# Antibody Fv substitutions against a Desulfobotulus NUDIX hydrolase

Target, a NUDIX hydrolase from Desulfobotulus: MTEKTAYPIPAVGAVVFHENKVLLVKRGKAPAAGYWAIPGGKMRLGEGYGEAAEREIFEETGIRIRAGEVVWVMDLVEKDDQGRIIWHYLIVDVLGHYLEGEPRAGDDAREAAWISEEELENLCVSPDTLKMLAEVFGFGISV

Starting Fv, numbered sequentially along each chain (H: heavy, L: light; target residues have no prefix): VH: EVQLVESGGGLVQPGGSLRLSCAASGFDIDYSPMSWVRQAPGKGLEWVSLIILESSIFYADSVKGRFIISRDNSKNTLYLQMNSLRAEDTAVYYCARTNFRKYFEVWGQGTTVTVSS VL: DIQLTQSPSFLSASVGDRVTITCRASQGIDDKLAWYQQKPGKAPKLLIYGASNLHSGVPSRFSGSGSGTEFKLTISSLQPEDFATYYCQQNLSPRSITFGQGTRLEIK

Structure prediction before any mutation:
């Protein structure tokens, strides 16, 4: 857990489709352990958001992508019991154009996978991911 | 300069088929969502179909099962194959570049389809 | 299907008037609404997106407001070139995109 921040933290995600399936990762940490979401992470200093998306997807999944257009932007803000801001992430999600690779099926095959629209209904997927997939791409259950 | 030019409209009998084309210039058609929107004479606008990605294709209920949207990236061209045409399909058909938020940013001039005996 | 109902269907107003057109959705659509202007014999033009954002090149006398189920397009000082039909359009989901029936604005 990072300490309280004085500034919003820029982060990226990528929506990657291949053969009618979307690339999702299963979170490994509590309290959201077991939730599936689009892959992504924090931007590094000096990094463009497209570069960050390409790097993070490869690091988390082994998939090579070319970053495309921004498809979603959200703020994730968490507060403590006194209303003080603990976290503020600015999350930029891009369309990721699949280039090559297969999701790592390493020690835990549940960590990254191509998920079909039908399989999506049977997984514990973050509400924000479900909302974005449905609203932008019509993938999964309508909101 | 972004431009969309529709063609392929004409007179066709009920039950017939027609293929509309939309030639795109100034952008790569496979990187943008694309739509068809129609307008019957003296009537309002009606969305017909949307293609976002290769596998993300949507149709209005009034045309499902009869119309097929597709694109040929090598020709930078969007198509609408219209089958089992009915009198109520008579309209001006517009090709439109859509964004991922499904707003229609750029429109062609339209091509007219008349379905009549 | 999400139905959009515009009111009024027809409006006559003078140059310089403030004009407001209302669009009501049959269910909540957040801010997922756009406004278009269409002149006779021409393709529509995008005016407003995301309920309130002015599209590039659109005169500042046009503005949009609303969220949820009720939305308004306002022309603050009507000009002769604003004679047109105006449509609202919702896009909550790519599975169903719908337009309002249109509002014809005449200038006298």
């Amino acid at each position: 857990m990072t300490e309280k921040t004085a500034y919003p933290i820029p982060a990226v995600g990528a929506v990657v489709f291949h053969e009618n399936k979307v690339l999702l990762v299963k979170r490994g940490k509590a309290p959201a352990a077991g939730y599936w979401a689009i892959p992504g992470g924090k931007m590094r200093l000096g990094e463009g958001y497209g570069e960050a998306a390409e790097r993070e997807i490869f690091e988390e999944t082994g998939i090579r992508i070319r970053a495309g257009e921004v498809v979603w932007v959200m703020d994730l803000v968490e507060k403590d019991d006194q209303g003080r801001i603990i976290w503020h992430y600015l999350i930029v999600d891009v369309l990721g154009h699949y280039l090559e690779g297969e999701p790592r099926a390493g020690d835990d095959a549940r960590e990254a996978a191509w998920i079909s629209e039908e399989e999506l209904e049977n997984l514990c997927v973050s509400p924000d991911t479900l909302k974005m997939l449905a609203e932008v791409f019509g993938f999964g259950i309508s909101v | 300069e972004v431009q969309l030019v529709e063609s392929g409209g004409g007179l066709v009998q009920p039950g017939g088929s027609l293929r509309l084309s939309c030639a795109a210039s100034g952008f790569d058609i496979d990187y943008s969502p694309m739509s068809w929107v129609r307008q019957a004479p003296g009537k309002g606008l009606e969305w017909v179909s949307l293609i976002i990605l290769e596998s993300s294709i949507f149709y209005a209920d009034s045309v499902k099962g009869r119309f097929i949207i597709s694109r040929d990236n090598s020709k930078n061209t969007l198509y609408l194959q219209m089958n089992s045409l009915r009198a109520e399909d008579t309209a001006v058909y517009y090709c439109a570049r859509t964004n991922f938020r499904k707003y229609f940013e750029v429109w062609g001039q339209g091509t007219t389809v008349t379905v009549s005996s | 299907d999400i139905q959009l109902t515009q009111s009024p269907s027809f409006l006559s107003a003078s140059v310089g008037d403030r004009v407001t057109i209302t669009c009501r959705a049959s269910q909540g659509i957040d801010d997922k609404l756009a406004w278009y202007q269409q002149k006779p014999g021409k393709a529509p033009k995008l005016l407003i997106y995301g309920a309130s954002n002015l599209h590039s090149g659109v005169p500042s006398r046009f503005s949009g407001s609303g969220s949820g189920t009720e939305f308004k397009l306002t022309i603050s000082s009507l000009q002769p070139e604003d004679f047109a039909t105006y449509y609202c359009q919702q896009n909550l989901s790519p599975r169903s995109i719908t337009f309002g029936q249109g509002t014809r604005l005449e200038i006298k």

Every structure and binding effect described here was predicted by computation rather than measured.

## Mutant 1: H:Y31P, L:L92V, L:P94L

The starting Fv served as the parent sequence. In it, H:Y31 of CDR-H1 hydrogen-bonded to target R66, while in CDR-L3, L:L92 grazed E135 and L:P94 rested on F137 and G138.

The mutant was a far poorer predicted binder and could not be placed reliably on the target. Proline cannot supply tyrosine's hydrogen bond and restricts the backbone, which may have hurt CDR-H1, but the effects of the substitutions could not be separated.

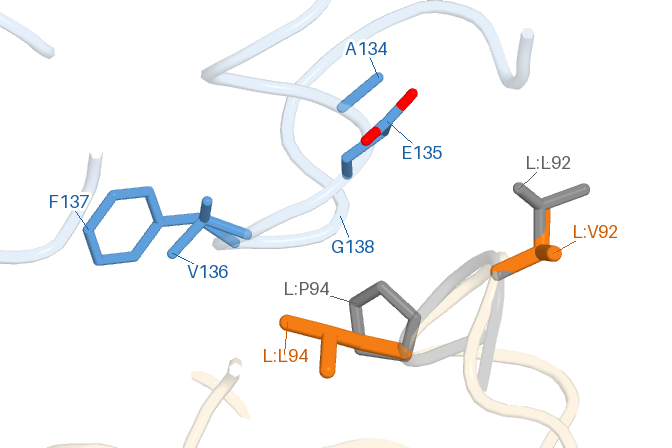
L:P94L and L:L92V, overlaid on the parent's pose near target A134 to G138, with old side chains in gray, new ones in orange and target residues in blue. Here and below, any dashes link polar atoms that lie close in one sampled model; the text follows the consensus of the predictions, so the two can differ.

## Mutant 2: H:L53Y, L:K32N, L:R95G

H:L53 of CDR-H2 lay against target F17 and F137, and L:K32 of CDR-L1 brushed E135. L:R95 formed a salt bridge with E117 and a hydrogen bond to the G138 backbone.

These changes gave a much poorer predicted binder, with no dependable bound structure. Tyrosine may have been too bulky beside the two phenylalanines, and the light-chain substitutions removed positive charge near target glutamates.

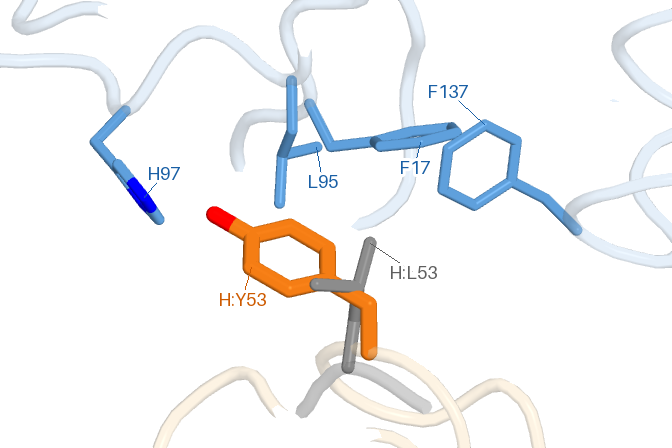
H:L53Y with target F17, L95, H97 and F137.

## Mutant 3: H:Y31F, H:F58L

The first substitution removed the hydroxyl from H:Y31, the partner of target R66. The second replaced the CDR-H2 ring that covered G138.

Again the result was a far poorer predicted binder whose placement was uncertain. Either the lost hydrogen bond or the lost ring could have been responsible, since glycine leaves exposed backbone that a flat ring can cover well.

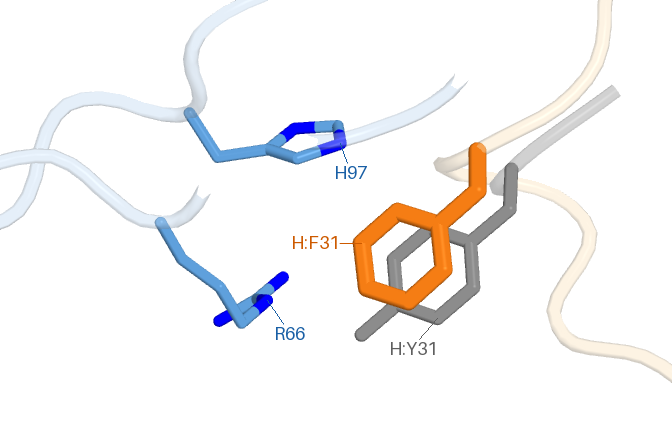
H:Y31F with target R66 and H97.

## Mutant 4: H:S55I, H:F58Y, L:P94L

H:S55 of CDR-H2 sat against target N20 and hydrogen-bonded to it. H:F58 covered G138, and L:P94 met both F137 and G138.

This mutant was a better predicted binder and became the parent sequence. H:I55 reached the cluster of F17, F137 and F139, whereas H:Y58 and L:L94 made only glancing contacts. H:K102 gained a hydrogen bond to the V136 backbone, and L:R95 lost its bonds to E117 and G138. Burying isoleucine among aromatic rings plausibly outweighed the lost polar contacts, though it was not tested alone.

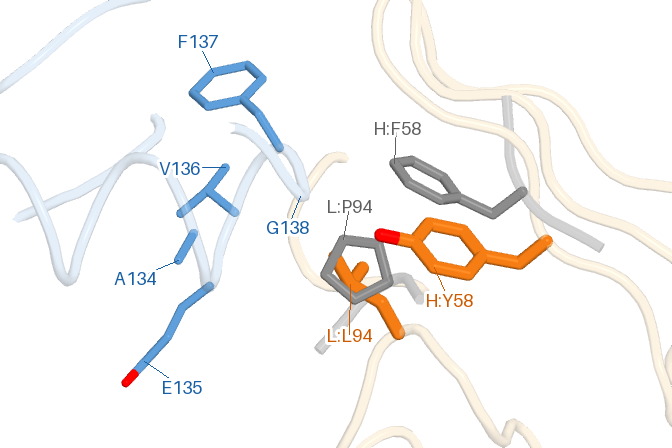
L:P94L and H:F58Y beside target A134 to G138.

## Mutant 5: H:L53I, L:S93T, L:L94P

In the new parent, H:L53 packed against target L95 and F137. L:S93 had no consistent contact, and L:L94 skimmed A134, E135, F137 and G138.

A poorer predicted binder resulted, so the parent sequence stayed. H:I53 met F17 and F137, L:T93 grazed E135, L:P94 settled along E135 to G138, and H:Y58 hydrogen-bonded to the F137 and G138 backbone. However, H:I55 shifted toward N20 and away from F137 and F139, and H:Y31 left H97. That lost packing may have outweighed the gains.

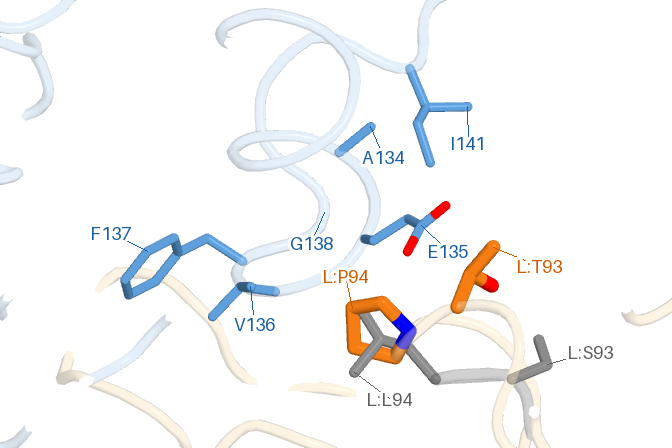
L:L94P and L:S93T with target A134 to G138 and I141.

## Mutant 6: H:D28E, H:I55T, L:L94P

H:D28 of CDR-H1 made no lasting contact. H:I55 was nestled against target F17, F137 and F139, and L:L94 lay loosely near G138.

The mutant proved a far poorer predicted binder. H:E28 stayed out of contact, L:P94 met G138, and H:T55 rested on N20 instead of the rings. Although H:L53 picked up F17, the smaller, polar threonine probably left the aromatic patch poorly covered.

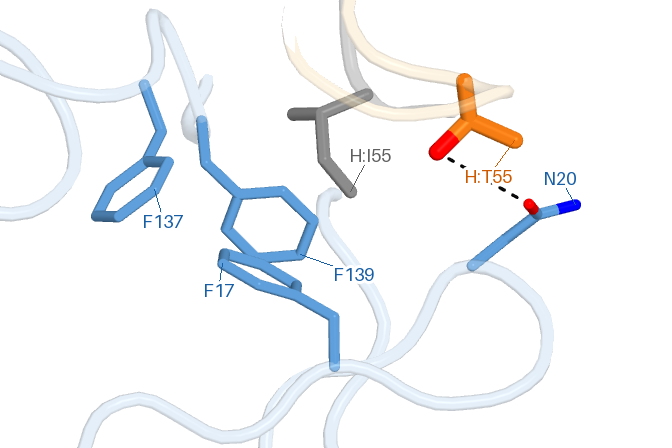
H:I55T with target F17, N20, F137 and F139.

## Mutant 7: H:I52Y, L:L94E, L:R95G

H:I52 of CDR-H2 leaned on target F137. L:L94 lightly touched E135 and its neighbors, while L:R95 had no steady partner in this parent.

Together the substitutions made a much poorer predicted binder, and no reliable complex emerged. Tyrosine may have crowded F137, glutamate may have been repelled by E135, and glycine may have loosened CDR-L3.

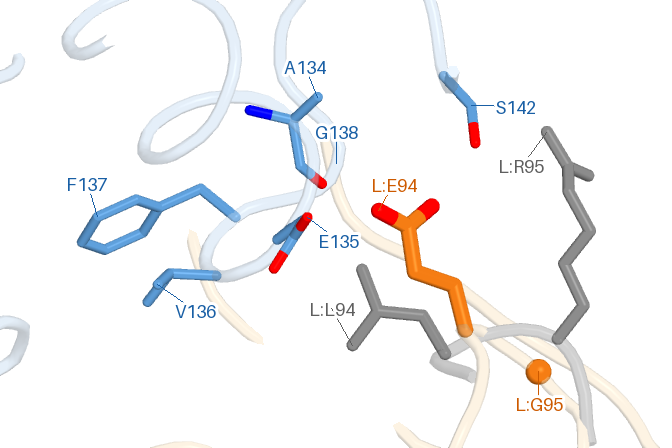
L:L94E and L:R95G, overlaid on the parent's pose near target A134 to G138 and S142.

## Mutant 8: H:I55L, H:F100D, L:L94F

H:F100 of CDR-H3 spanned target E69, V71, L95, V136 and F137. H:I55 occupied the phenylalanine cluster, and L:L94 skirted the segment around E135.

This too was a far poorer predicted binder, lacking a credible placement. H:F100D was the likeliest cause, since it traded a ring on a largely hydrophobic surface for a negative charge beside E69, but the other substitutions could have contributed.

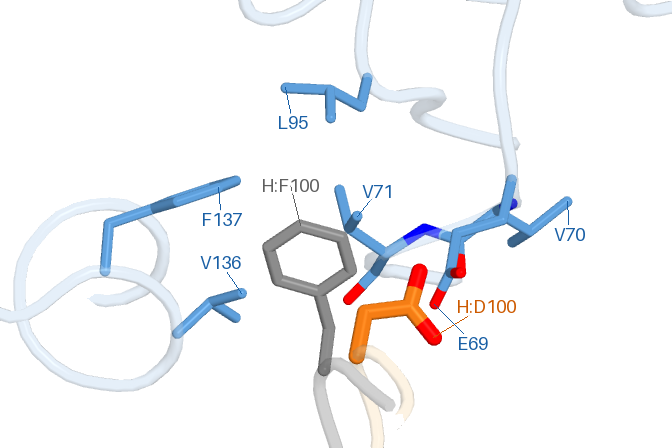
H:F100D, overlaid on the parent's pose with target E69, V70, V71, L95, V136 and F137.

## Mutant 9: H:I55S, H:T98V, L:L94P

H:I55, on the target's phenylalanines, and L:L94, loosely beside F137 and G138, reverted to their starting residues. H:T98 of CDR-H3 had no regular contact.

Relative to the parent, the mutant was a much poorer predicted binder. H:S55 returned to N20, L:P94 returned to F137 and G138, and H:V98 remained out of contact. H:L53 gained F17 and H:Y58 gained backbone hydrogen bonds, but these apparently could not replace the isoleucine's packing.

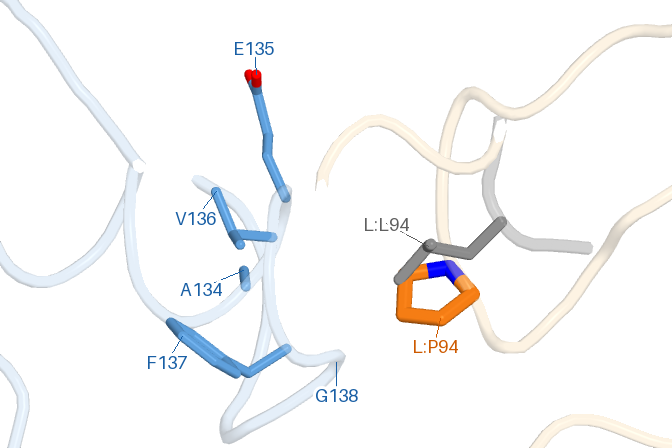
L:L94P beside target A134 to G138.

## Mutant 10: H:Y31N, H:I55L

H:Y31 hydrogen-bonded to target R66 and lay against both R66 and H97. H:I55 contacted F17, F137 and F139.

The pair yielded a far poorer predicted binder. H:N31 touched and hydrogen-bonded to H97 but no longer reached R66, while H:L55 kept the same aromatic partners. This pointed toward the loss of tyrosine, although leucine's different shape could have mattered in ways the contacts did not reveal.

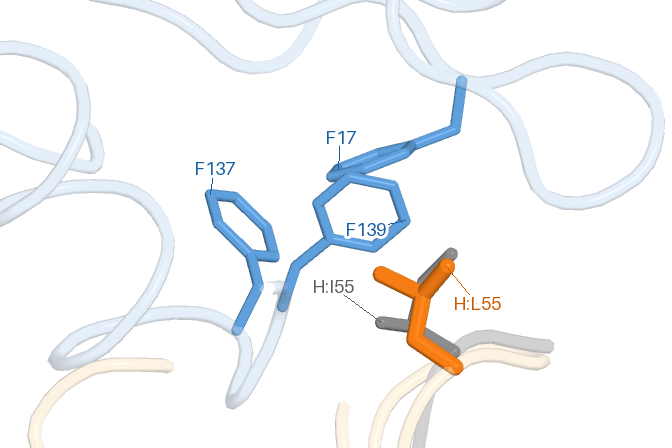
H:I55L with target F17, F137 and F139.

## Mutant 11: H:I55G, H:K102H

Glycine removed the H:I55 side chain from the target's aromatic cluster. Histidine replaced H:K102 of CDR-H3, which hydrogen-bonded to the V136 backbone.

What emerged was a much poorer predicted binder. H:G55 merely brushed N20. H:H102 bonded to the backbone of both E135 and V136, H:L53 gained F17, and H:Y58 bonded to the F137 and G138 backbone. As with serine and threonine, withdrawing hydrophobic bulk from H:55 seemed the main cost.

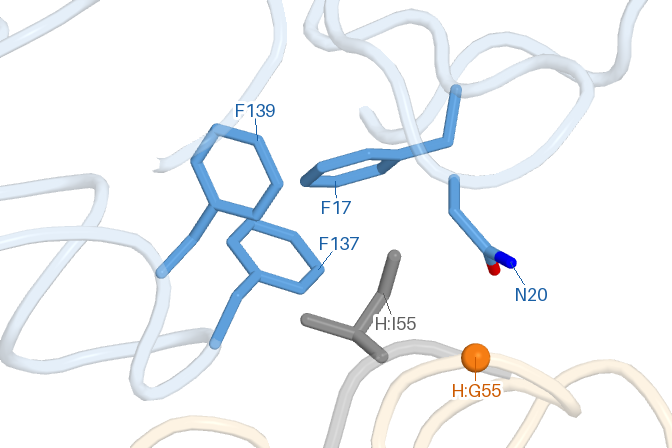
H:I55G with target F17, N20, F137 and F139.

## Mutant 12: H:S56R, H:Y58F, L:L94P

H:S56 of CDR-H2 hydrogen-bonded to the backbone of target F137. H:Y58 only just reached G138, and L:L94 made light contacts nearby.

The combination was a better predicted binder and took over as the parent sequence. H:R56 kept the F137 bond, added one to the G138 backbone, formed a salt bridge with E117 and lay along F137 and F139. H:F58 covered F137 and G138, and L:P94 fitted against E135 to G138.

Elsewhere, L:R95 regained E117 and H:I55 reached L95, while H:L53 lost its packing on L95 and F137, H:Y31 left H97, and L:D30 approached the like-charged E135. Arginine plausibly helped most, as its long side chain can lie on rings while its tip pairs with an acid, but the reversions may have shared the credit.

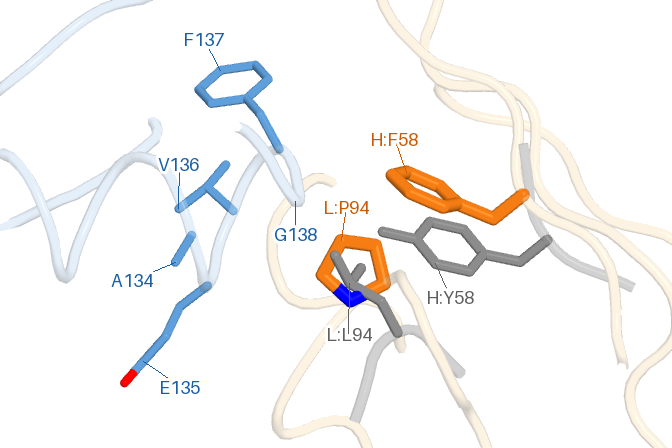
L:L94P and H:Y58F beside target A134 to G138.

## Mutant 13: H:L53I, H:K102H

By now H:L53 only grazed target L95 and H97, and H:K102 hydrogen-bonded to the E135 backbone.

The mutant was a better predicted binder, and both substitutions entered the parent sequence. H:I53 packed against F17, L95 and F137, and H:H102 bonded to the backbone of E135 and V136. H:Y31 gained E69 and H:R101 gained W72, although H:I55 lost L95 and F137, and H:F100 also left F137.

Isoleucine probably filled a spot that leucine had largely vacated, while histidine offered a more rigid backbone partner. Each had appeared earlier in a poorer predicted binder, so their value seemed to depend on the accompanying residues.

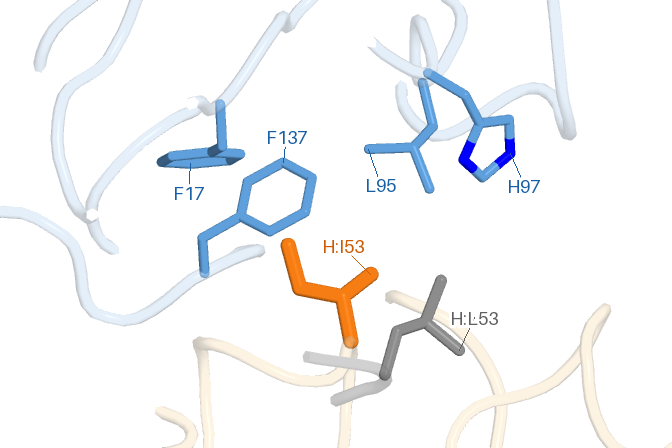
H:L53I with target F17, L95, H97 and F137.

## Mutant 14: H:I52L, L:L92S, L:P94E

H:I52 rested on target F137, L:L92 brushed E135, and L:P94 lay over F137 and G138.

This mutant was a far poorer predicted binder with no trustworthy bound structure, and it was not carried forward. As in mutant 7, glutamate at L:94 would have sat near E135 and the F137 ring, an unfavorable setting. Both mutants also changed H:I52, so the cause remained unresolved.

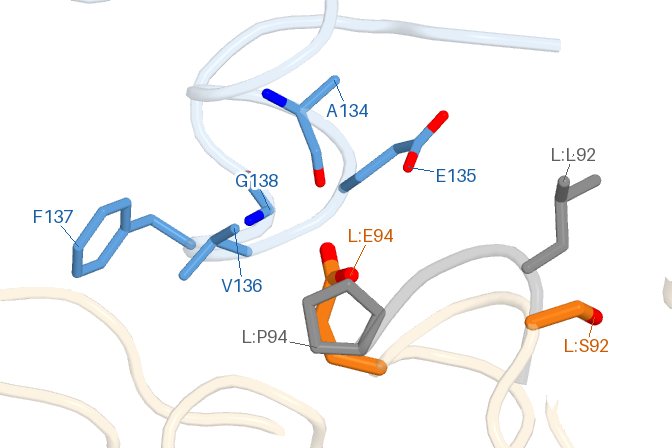
L:P94E and L:L92S with target A134 to G138.

## The final design

Mutant 13 was the best overall and a far better predicted binder than the starting Fv, with a confidently modelled interface. It carried H:L53I, H:S55I, H:S56R and H:K102H, and its light chain was back to the starting sequence.

Final sequence: VH: EVQLVESGGGLVQPGGSLRLSCAASGFDIDYSPMSWVRQAPGKGLEWVSLIIIEIRIFYADSVKGRFIISRDNSKNTLYLQMNSLRAEDTAVYYCARTNFRHYFEVWGQGTTVTVSS VL: DIQLTQSPSFLSASVGDRVTITCRASQGIDDKLAWYQQKPGKAPKLLIYGASNLHSGVPSRFSGSGSGTEFKLTISSLQPEDFATYYCQQNLSPRSITFGQGTRLEIK

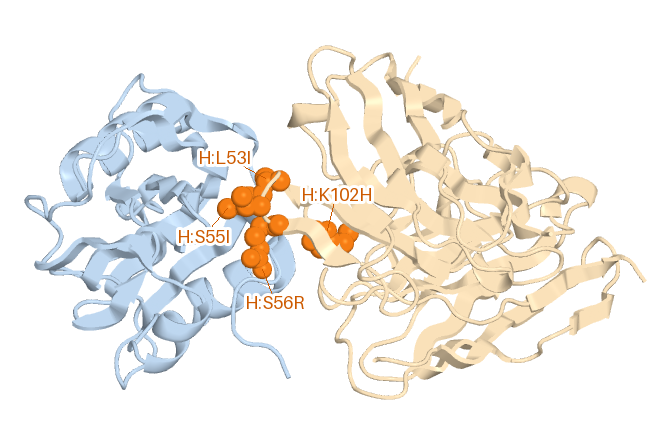
The final complex, with the target in pale blue, the Fv in pale orange and the side chains that differ from the start as orange spheres.

## What the predictions favored

The predictions favored hydrophobic cover for the target surface around F17, L95 and F137, supplied by isoleucines at H:52, H:53 and H:55. They also favored phenylalanine at H:100 over V71 and V136, and phenylalanine at H:58 with proline at L:94 over F137 and G138.

Around this core, the preferred design used long, basic side chains against target acids: H:R56 and L:R95 at E117, and H:R101 at E135. H:R56 and H:H102 also hydrogen-bonded to the exposed backbone from E135 to G138. Tyrosine was worth keeping at H:31, where it ended up against E69.

The changes to avoid were small or polar residues at H:55, acids at H:100 or L:94, tyrosine at H:52 or H:53, glycine at L:95 and replacement of H:Y31. Each appeared only in far poorer predicted binders, though always alongside other substitutions.